The target surface that the binder comes to cover is a mostly helical face of a transcription elongation factor GreA/GreB N-terminal domain-containing protein from the Microgenomates group.

Target sequence: MTQSEKLEQLQAKLKVAEEKLAKAMKEQGEACGDACDWHDNNVYDLATSPTNTYQVFVDDLMREIRDLQKSK

One part of this face runs along a helix through K6, A12, K13, V16, K20, A24, E27, Q28 and A31, where small nonpolar side chains sit among lysines, with acidic and polar residues toward the far end. The other part, from Y44 through T48, S49, P50, T51, T53 and Y54 to F57, is richer in aromatic rings and threonines. The binder is an antibody Fv, with heavy (VH) and light (VL) variable domains numbered sequentially along each chain as shown.

Starting binder: VH: EVQLVESGGGVVQPGRSLRLSCAASGFTFSNYDMHWVRQAPGKGPEWVAVISKDGGEKHSADSVKGRFTISRDNSFNTLYLQMNSLGPEDTAVYYCARQHPNGPDILDNPILAFWGQGTLVTVSS VL: QSVLTQPPSVSGAPGQRVTISCTGSSSNIGGGEDVHWYQQLPGRAPKLLIFDNVLQPSGVPDRFSGSKSGTSASLAITGLQTEDEAYYYCQSFDDSLGEVVFGGGTKVTVL

Structure prediction before any mutation:
Amino acid sequence: MTQSEKLEQLQAKLKVAEEKLAKAMKEQGEACGDACDWHDNNVYDLATSPTNTYQVFVDDLMREIRDLQKSK
Amino acid sequence: EVQLVESGGGVVQPGRSLRLSCAASGFTFSNYDMHWVRQAPGKGPEWVAVISKDGGEKHSADSVKGRFTISRDNSFNTLYLQMNSLGPEDTAVYYCARQHPNGPDILDNPILAFWGQGTLVTVSS
Amino acid sequence: QSVLTQPPSVSGAPGQRVTISCTGSSSNIGGGEDVHWYQQLPGRAPKLLIFDNVLQPSGVPDRFSGSKSGTSASLAITGLQTEDEAYYYCQSFDDSLGEVVFGGGTKVTVL
């Protein structure tokens, strides 16, 4: 796989991961509603929430893309 | 390191009961929905049941509904499967699995990111 | 039989490409449900290989890739290596049954 082909594959995966993150963020907002106070609500743990799951994956893909683009 | 260790398997006669345990370590057990999945010899996996992180919601496959009960004790980091009225069709390796958090509903399309090594249940006369 | 249908076996020589199909129906894959893939080495528990059709957990080699179209999903292994000899399972969710569903598995043999 060429460097160009690998970059395209990572960018396509990043797009999917960003869409999943956006969906997770929307669902988290709907589940919380107006009664949600993130200081008092342990119903969702931000460290283990779907939003955090996909945010970590997005961050990892962005790092891989940066590292590939710096490779000479 | 995430570890899931199943125990309680063995050879039992049809109609008998068995209780499986899954000891969890290396992560905050009470933050994760947990599953049981079984695999008969030479076959693909078959989902058995899910329990929510706080234990308040449970679902099971129609094939075991009414006979098997999933439960958990978050103070002892342990997942359980109570299996009643066992038949030969229940012969399988039983795995506990930790769901990667991927959505708000526990009965949906789980990502089963970590599996134990399983415990064998054989139902034989 | 399994709700998701996989070929029982596929084979290839080292360095070749193999694909594994996973065929469902409108009540699961065809209804928009994602597909996850697991690798099971002999005597071992399944290990997550691909999730959400195309995404890889950290540490999975990039020679493994997934795709989904219509009522089917596919796992591709390029640059086939001897350590890839294993069983591979697809998994999704069936909306009519309200259950997690798996394929019956595909044995990959490296010639």

The structures and the effects on binding described here are a prediction model's reasonable guesses; nothing has been measured. For the starting binder, the model does not settle on a reliable placement against the target, so its contacts cannot be read.

The first variant combines VH H100→S, in CDR-H3, with VL V54→D, in CDR-L2. The pair is predicted to bind the target more loosely than the starting binder, which remains the running best. H100→S exchanges an aromatic ring for a small polar group, and V54→D exchanges a nonpolar side chain for a negative charge. Neither the old nor the new complex has a dependable placement, so the contacts offer no explanation and the two effects cannot be separated.

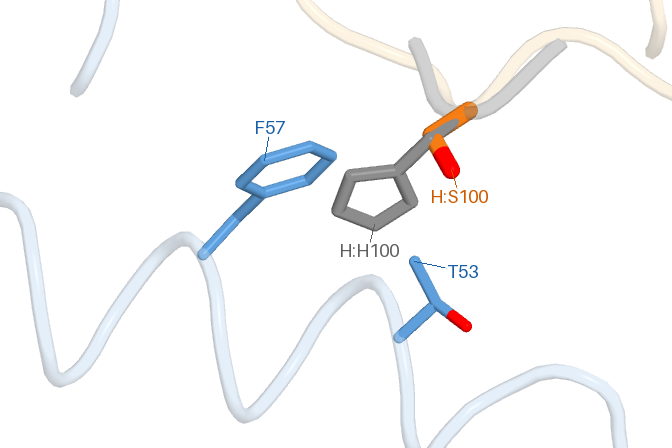
VH H100→S near target residues T53 and F57, with the old side chain gray, the new one orange, the target blue, and the old binder laid onto the new pose. These views use one predicted model apiece and draw its polar contacts as dashes; a bond that most other predictions lack is treated as absent in the text.

Grafting VL D34→L, in CDR-L1, and VL V54→P, in CDR-L2, onto the running best is predicted to loosen its grip on the target. The starting binder is kept. The first replacement removes a negative charge, and the second puts a rigid, compact ring where valine was. The placement is again unreliable before and after, so the cause stays open.

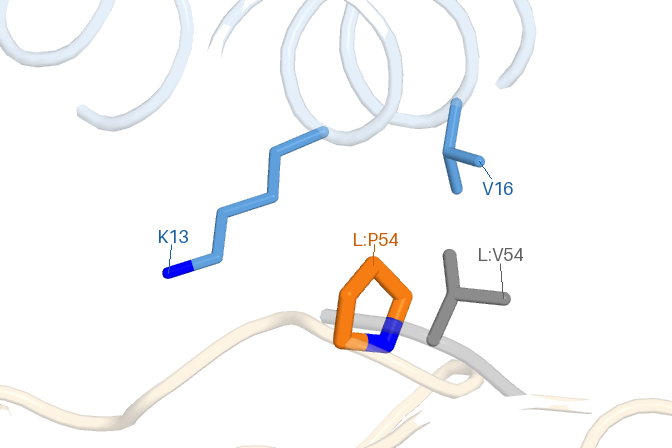
VL V54→P near target residues K13 and V16.

For VL L55→I, a single replacement in CDR-L2, predicted binding deteriorates, and the starting binder stays in place. Leucine and isoleucine are equally nonpolar and nearly the same size; they differ in where the side chain branches. The result may reflect a sensitivity to shape, but no trustworthy contacts are available on either side of the comparison to test that idea.

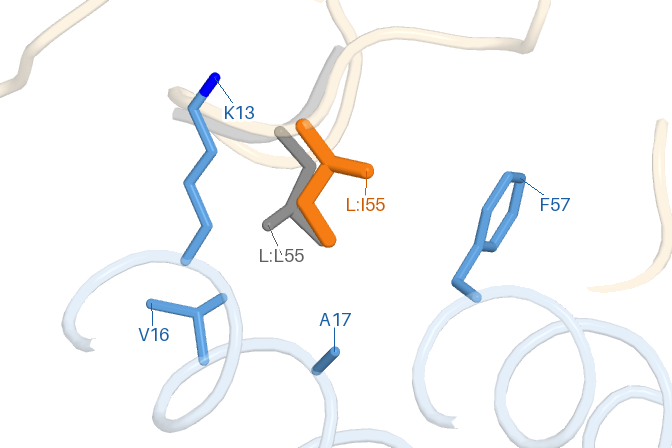
VL L55→I near target residues K13, V16, A17 and F57.

The next variant joins two neighboring replacements in CDR-H3, VH G103→S and VH P104→L. Together they seem to help binding, by prediction, and both are carried forward. Where no contacts could be read before, L104 now packs against target P50, while S103 only grazes the same residue. A plausible reason is that leucine offers P50 a larger nonpolar surface, although the pair does not show how much the serine contributes.

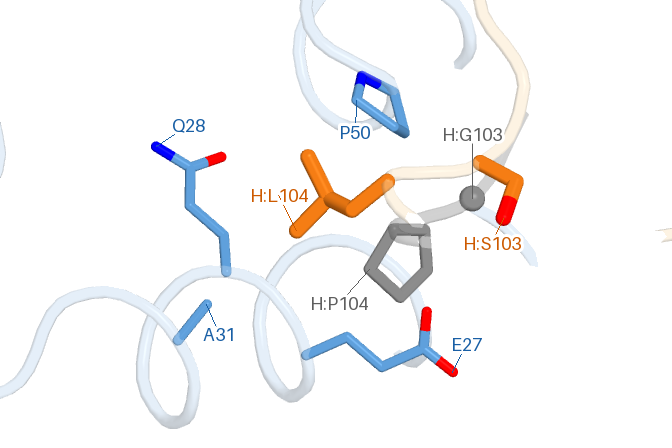
VH P104→L and VH G103→S near target residues E27, Q28, A31 and P50.

VH L104→Y then changes the same CDR-H3 position alone. The variant is likely tighter than the running best, according to the model, and Y104 is retained. L104 met only P50; Y104 keeps that contact, reaches E27, Q28 and A31 on the helix, and forms a hydrogen bond to T51. The larger aromatic ring with its polar hydroxyl probably suits this mixed patch better than a purely nonpolar side chain.

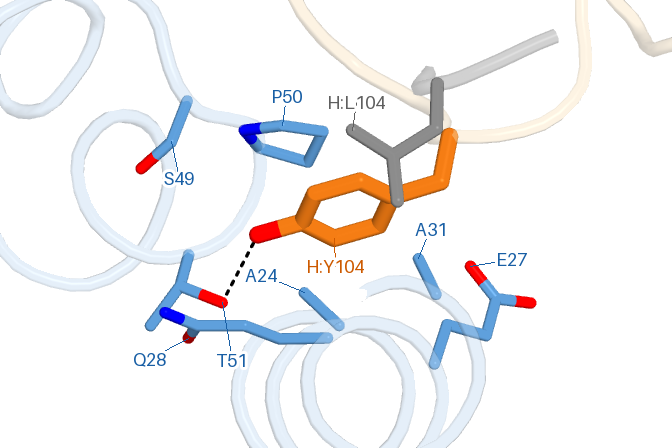
VH L104→Y near target residues A24, E27, Q28, A31, S49, P50 and T51.

VL V54→I, in CDR-L2, is predicted to bind the target more tightly and becomes part of the running best. V54 packs on V16 alone, whereas I54 touches A12 and K13 as well. The likely gain is extra nonpolar surface against the small side chains of the helix. Elsewhere, VH Y104 also picks up a contact with A24.

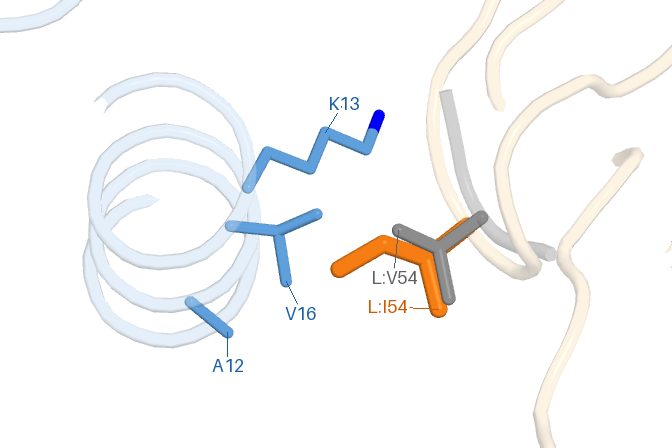
VL V54→I near target residues A12, K13 and V16.

Grafting VH S103→G and VH Y104→F onto the running best is predicted to loosen its grip on the target, so S103 and Y104 stay. G103 still only brushes P50, as S103 did. F104 keeps E27, Q28 and P50 but loses A24, A31 and the hydrogen bond to T51. Phenylalanine lacks tyrosine's hydroxyl, which probably accounts for the lost hydrogen bond. VH D108 also comes close to E27, a pairing of like charges. Because both replacements arrive together, the share due to each is unresolved.

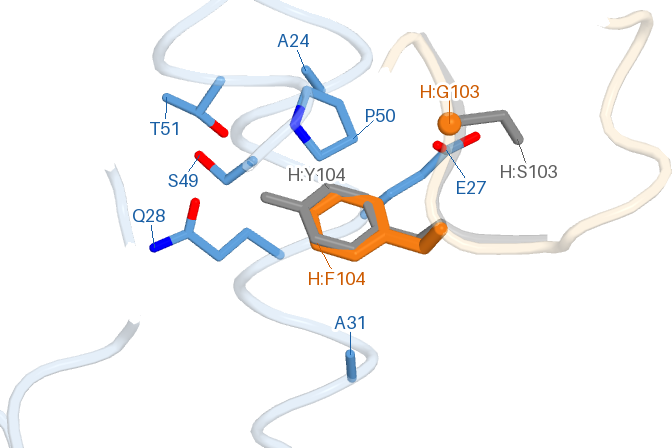
VH Y104→F and VH S103→G near target residues A24, E27, Q28, A31, S49, P50 and T51.

VL F51→Y, at a framework position beside CDR-L2, is paired with VL D52→N, inside that loop. Predicted binding deteriorates sharply, and neither replacement is kept. In the running best, F51 packs on F57, while D52 packs on K20, pairs with its positive charge and hydrogen-bonds to Y54. In the variant, the model loses any dependable placement, so the new contacts cannot be compared. The loss of D52's negative charge opposite K20 is a possible contributor, but the pair alone cannot apportion the damage.

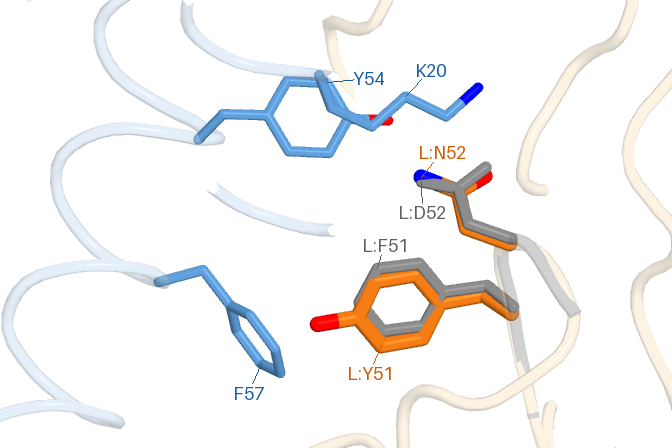
VL D52→N and VL F51→Y near target residues K20, Y54 and F57, with the variant laid onto the earlier design's pose.

VL D52→N on its own isolates one half of that pair. It seems to hurt binding, again by prediction, and D52 remains. N52 still packs on K20 and still hydrogen-bonds to Y54; only the salt bridge to K20 disappears. Since asparagine is close to aspartate in size but uncharged, the lost charge pairing is the likely reason. The loss is plain but smaller than for the pair, which suggests that F51→Y adds harm of its own in that setting.

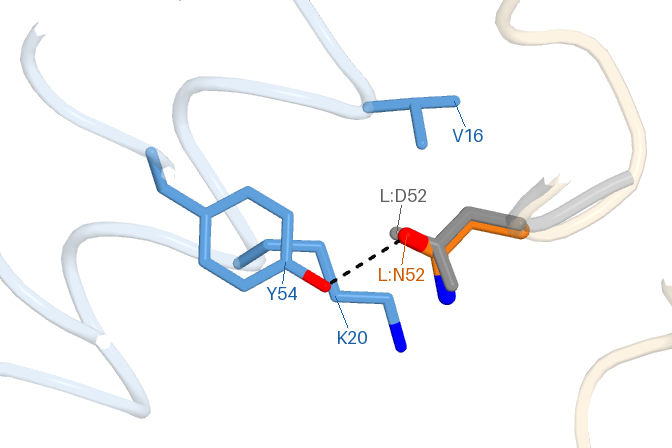
VL D52→N near target residues V16, K20 and Y54.

In CDR-H3, VH N102→L and VH S103→V are made together. The variant is likely much looser than the running best, as modeled, and both original residues are kept. Yet L102 holds N102's contact with Y54 and adds T53, and V103 touches P50 as lightly as S103 did. The one listed loss is distant: VL I54 no longer reaches A12. These contacts do not explain so large a drop, nor do they show which replacement causes it.

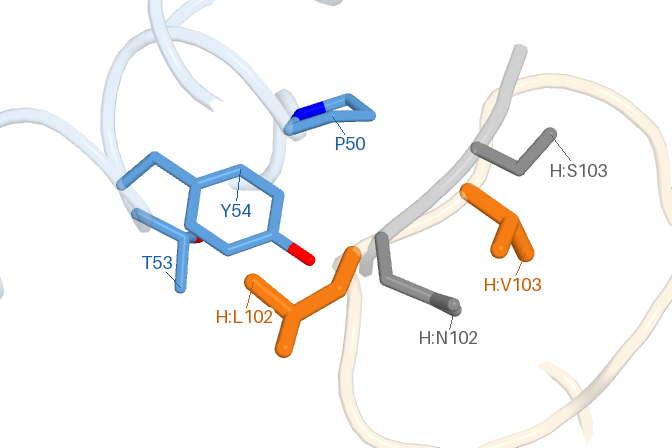
VH N102→L and VH S103→V near target residues P50, T53 and Y54.

VH N31→P, in CDR-H1, and VH H100→M, in CDR-H3, form the next pair. The model predicts that this variant binds the target more tightly, and both replacements enter the running best. N31 packs on T48; P31 keeps that contact and adds Y44, which VH T28 now touches too. At position 100, histidine and methionine both pack on T53. The added nonpolar contact with Y44's ring may help, but the contribution of M100 is not separately known.

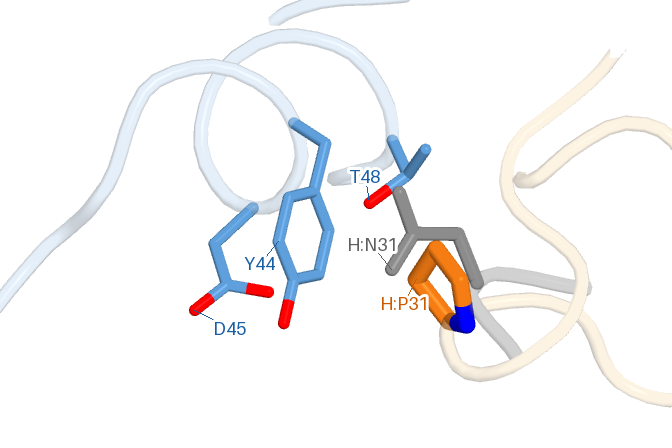
VH N31→P near target residues Y44, D45 and T48.

Grafting VH T28→E, in CDR-H1, and VL D34→W, in CDR-L1, onto the running best is predicted to leave its grip on the target about unchanged. The running best is retained without them. E28 loses T28's contact with Y44. W34 gives up D34's salt bridge with K20 but packs on V16, E19 and K20, while VH D108 gains a salt bridge with K23 and sits near the like-charged E27. The broad tryptophan surface may offset the lost charge pairing, though the two replacements cannot be judged separately.

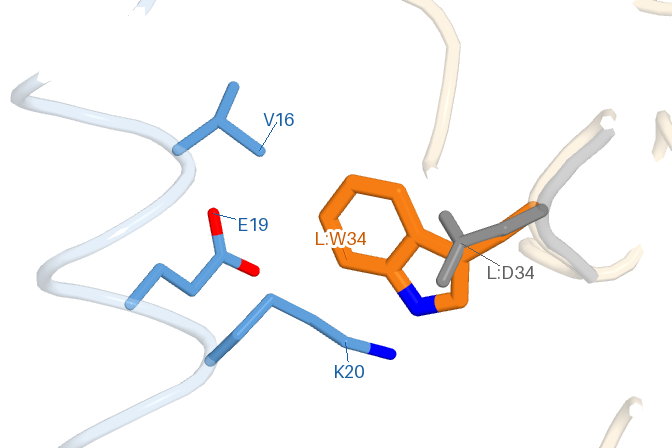
VL D34→W near target residues V16, E19 and K20.

VL F51→H, in the framework, and VL L55→P, in CDR-L2, are tested together. Predicted binding deteriorates sharply, and F51 and L55 stay. Before the change, F51 packs on F57 and L55 packs on K13 and V16; afterward, no reliable placement remains. Both replacements reduce nonpolar side-chain surface, a likely handicap here, but their separate effects are unknown.

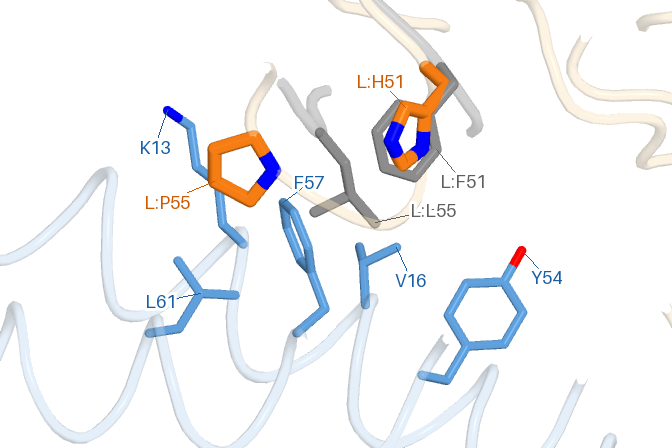
VL L55→P and VL F51→H near target residues K13, V16, Y54, F57 and L61, with the variant laid onto the earlier design's pose.

VH N102→Y revisits CDR-H3 as a single replacement. It seems to hurt binding, by the model's estimate, so N102 is kept. Both asparagine and tyrosine pack on Y54, and the variant even gains contacts between VH P101 and P50 and between VL L55 and A17. The contact list therefore gives no reason for the loss. The tyrosine's bulk may carry a cost that such a list does not capture.

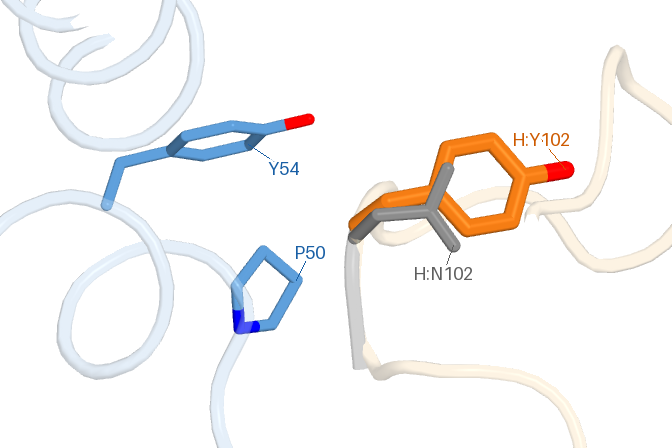
VH N102→Y near target residues P50 and Y54.

VH S103→R, in CDR-H3, comes with VL F51→I, in the framework. This variant is likely looser than the running best, by prediction, and is not carried forward. R103 touches P50 no more firmly than S103, and I51 still packs on F57, while VL L55 gains A17. Isoleucine is nonpolar but lacks phenylalanine's aromatic ring, which may matter opposite F57; the arginine could equally be responsible.

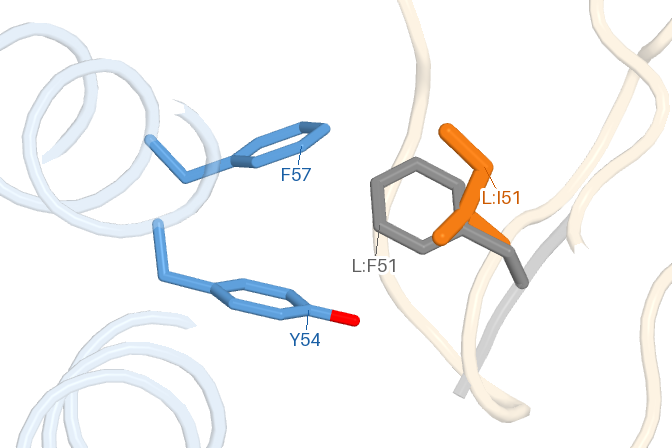
VL F51→I near target residues Y54 and F57.

The overall best is therefore the binder carrying VH N31→P, H100→M, G103→S and P104→Y, with VL V54→I. It is predicted to bind far better than the starting binder, and its modeled placement is confident.

Final binder: VH: EVQLVESGGGVVQPGRSLRLSCAASGFTFSPYDMHWVRQAPGKGPEWVAVISKDGGEKHSADSVKGRFTISRDNSFNTLYLQMNSLGPEDTAVYYCARQMPNSYDILDNPILAFWGQGTLVTVSS VL: QSVLTQPPSVSGAPGQRVTISCTGSSSNIGGGEDVHWYQQLPGRAPKLLIFDNILQPSGVPDRFSGSKSGTSASLAITGLQTEDEAYYYCQSFDDSLGEVVFGGGTKVTVL

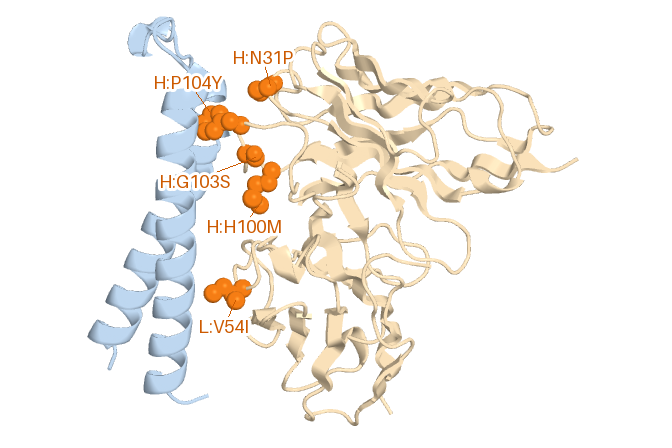
The whole final complex, with the target pale blue, the binder pale orange, and the side chains that differ from the starting binder shown as orange spheres.

For this target, the predictions favor a tyrosine at VH 104, which spans A24, E27, Q28, A31 and P50 and hydrogen-bonds to T51. Leucine there reaches less, and phenylalanine, tested alongside S103→G, loses the hydrogen bond. Over A12, K13 and V16, they favor nonpolar CDR-L2 side chains: isoleucine at VL 54 and leucine at VL 55. Aspartate or proline at 54, and proline at 55, fare worse only in pairs, whereas L55→I does so alone, before a reliable placement exists.

The lysines call for negative charge. VL D52 pairs with K20, and losing that charge is predicted to be costly even when the other contacts survive. VL D34 also pairs with K20, but tryptophan may substitute there. VL D62 pairs with K6 and VL Q56 hydrogen-bonds to K13, though neither position is tested.

Facing F57, phenylalanine at VL 51 is the safest choice, since every alternative tried came in a losing pair. Beside Y54, VH N102 is best left alone: tyrosine is predicted to weaken binding, as is leucine when paired with S103→V. Serine at VH 103 is favored, but always on paired evidence. Near Y44 and T48, proline at VH 31 looks useful, with methionine at VH 100 sharing the credit. The main things to avoid are giving up the charge opposite K20, trimming the nonpolar or aromatic surface of CDR-L2 and its framework neighbor, and assuming that an added contact must bring a predicted gain.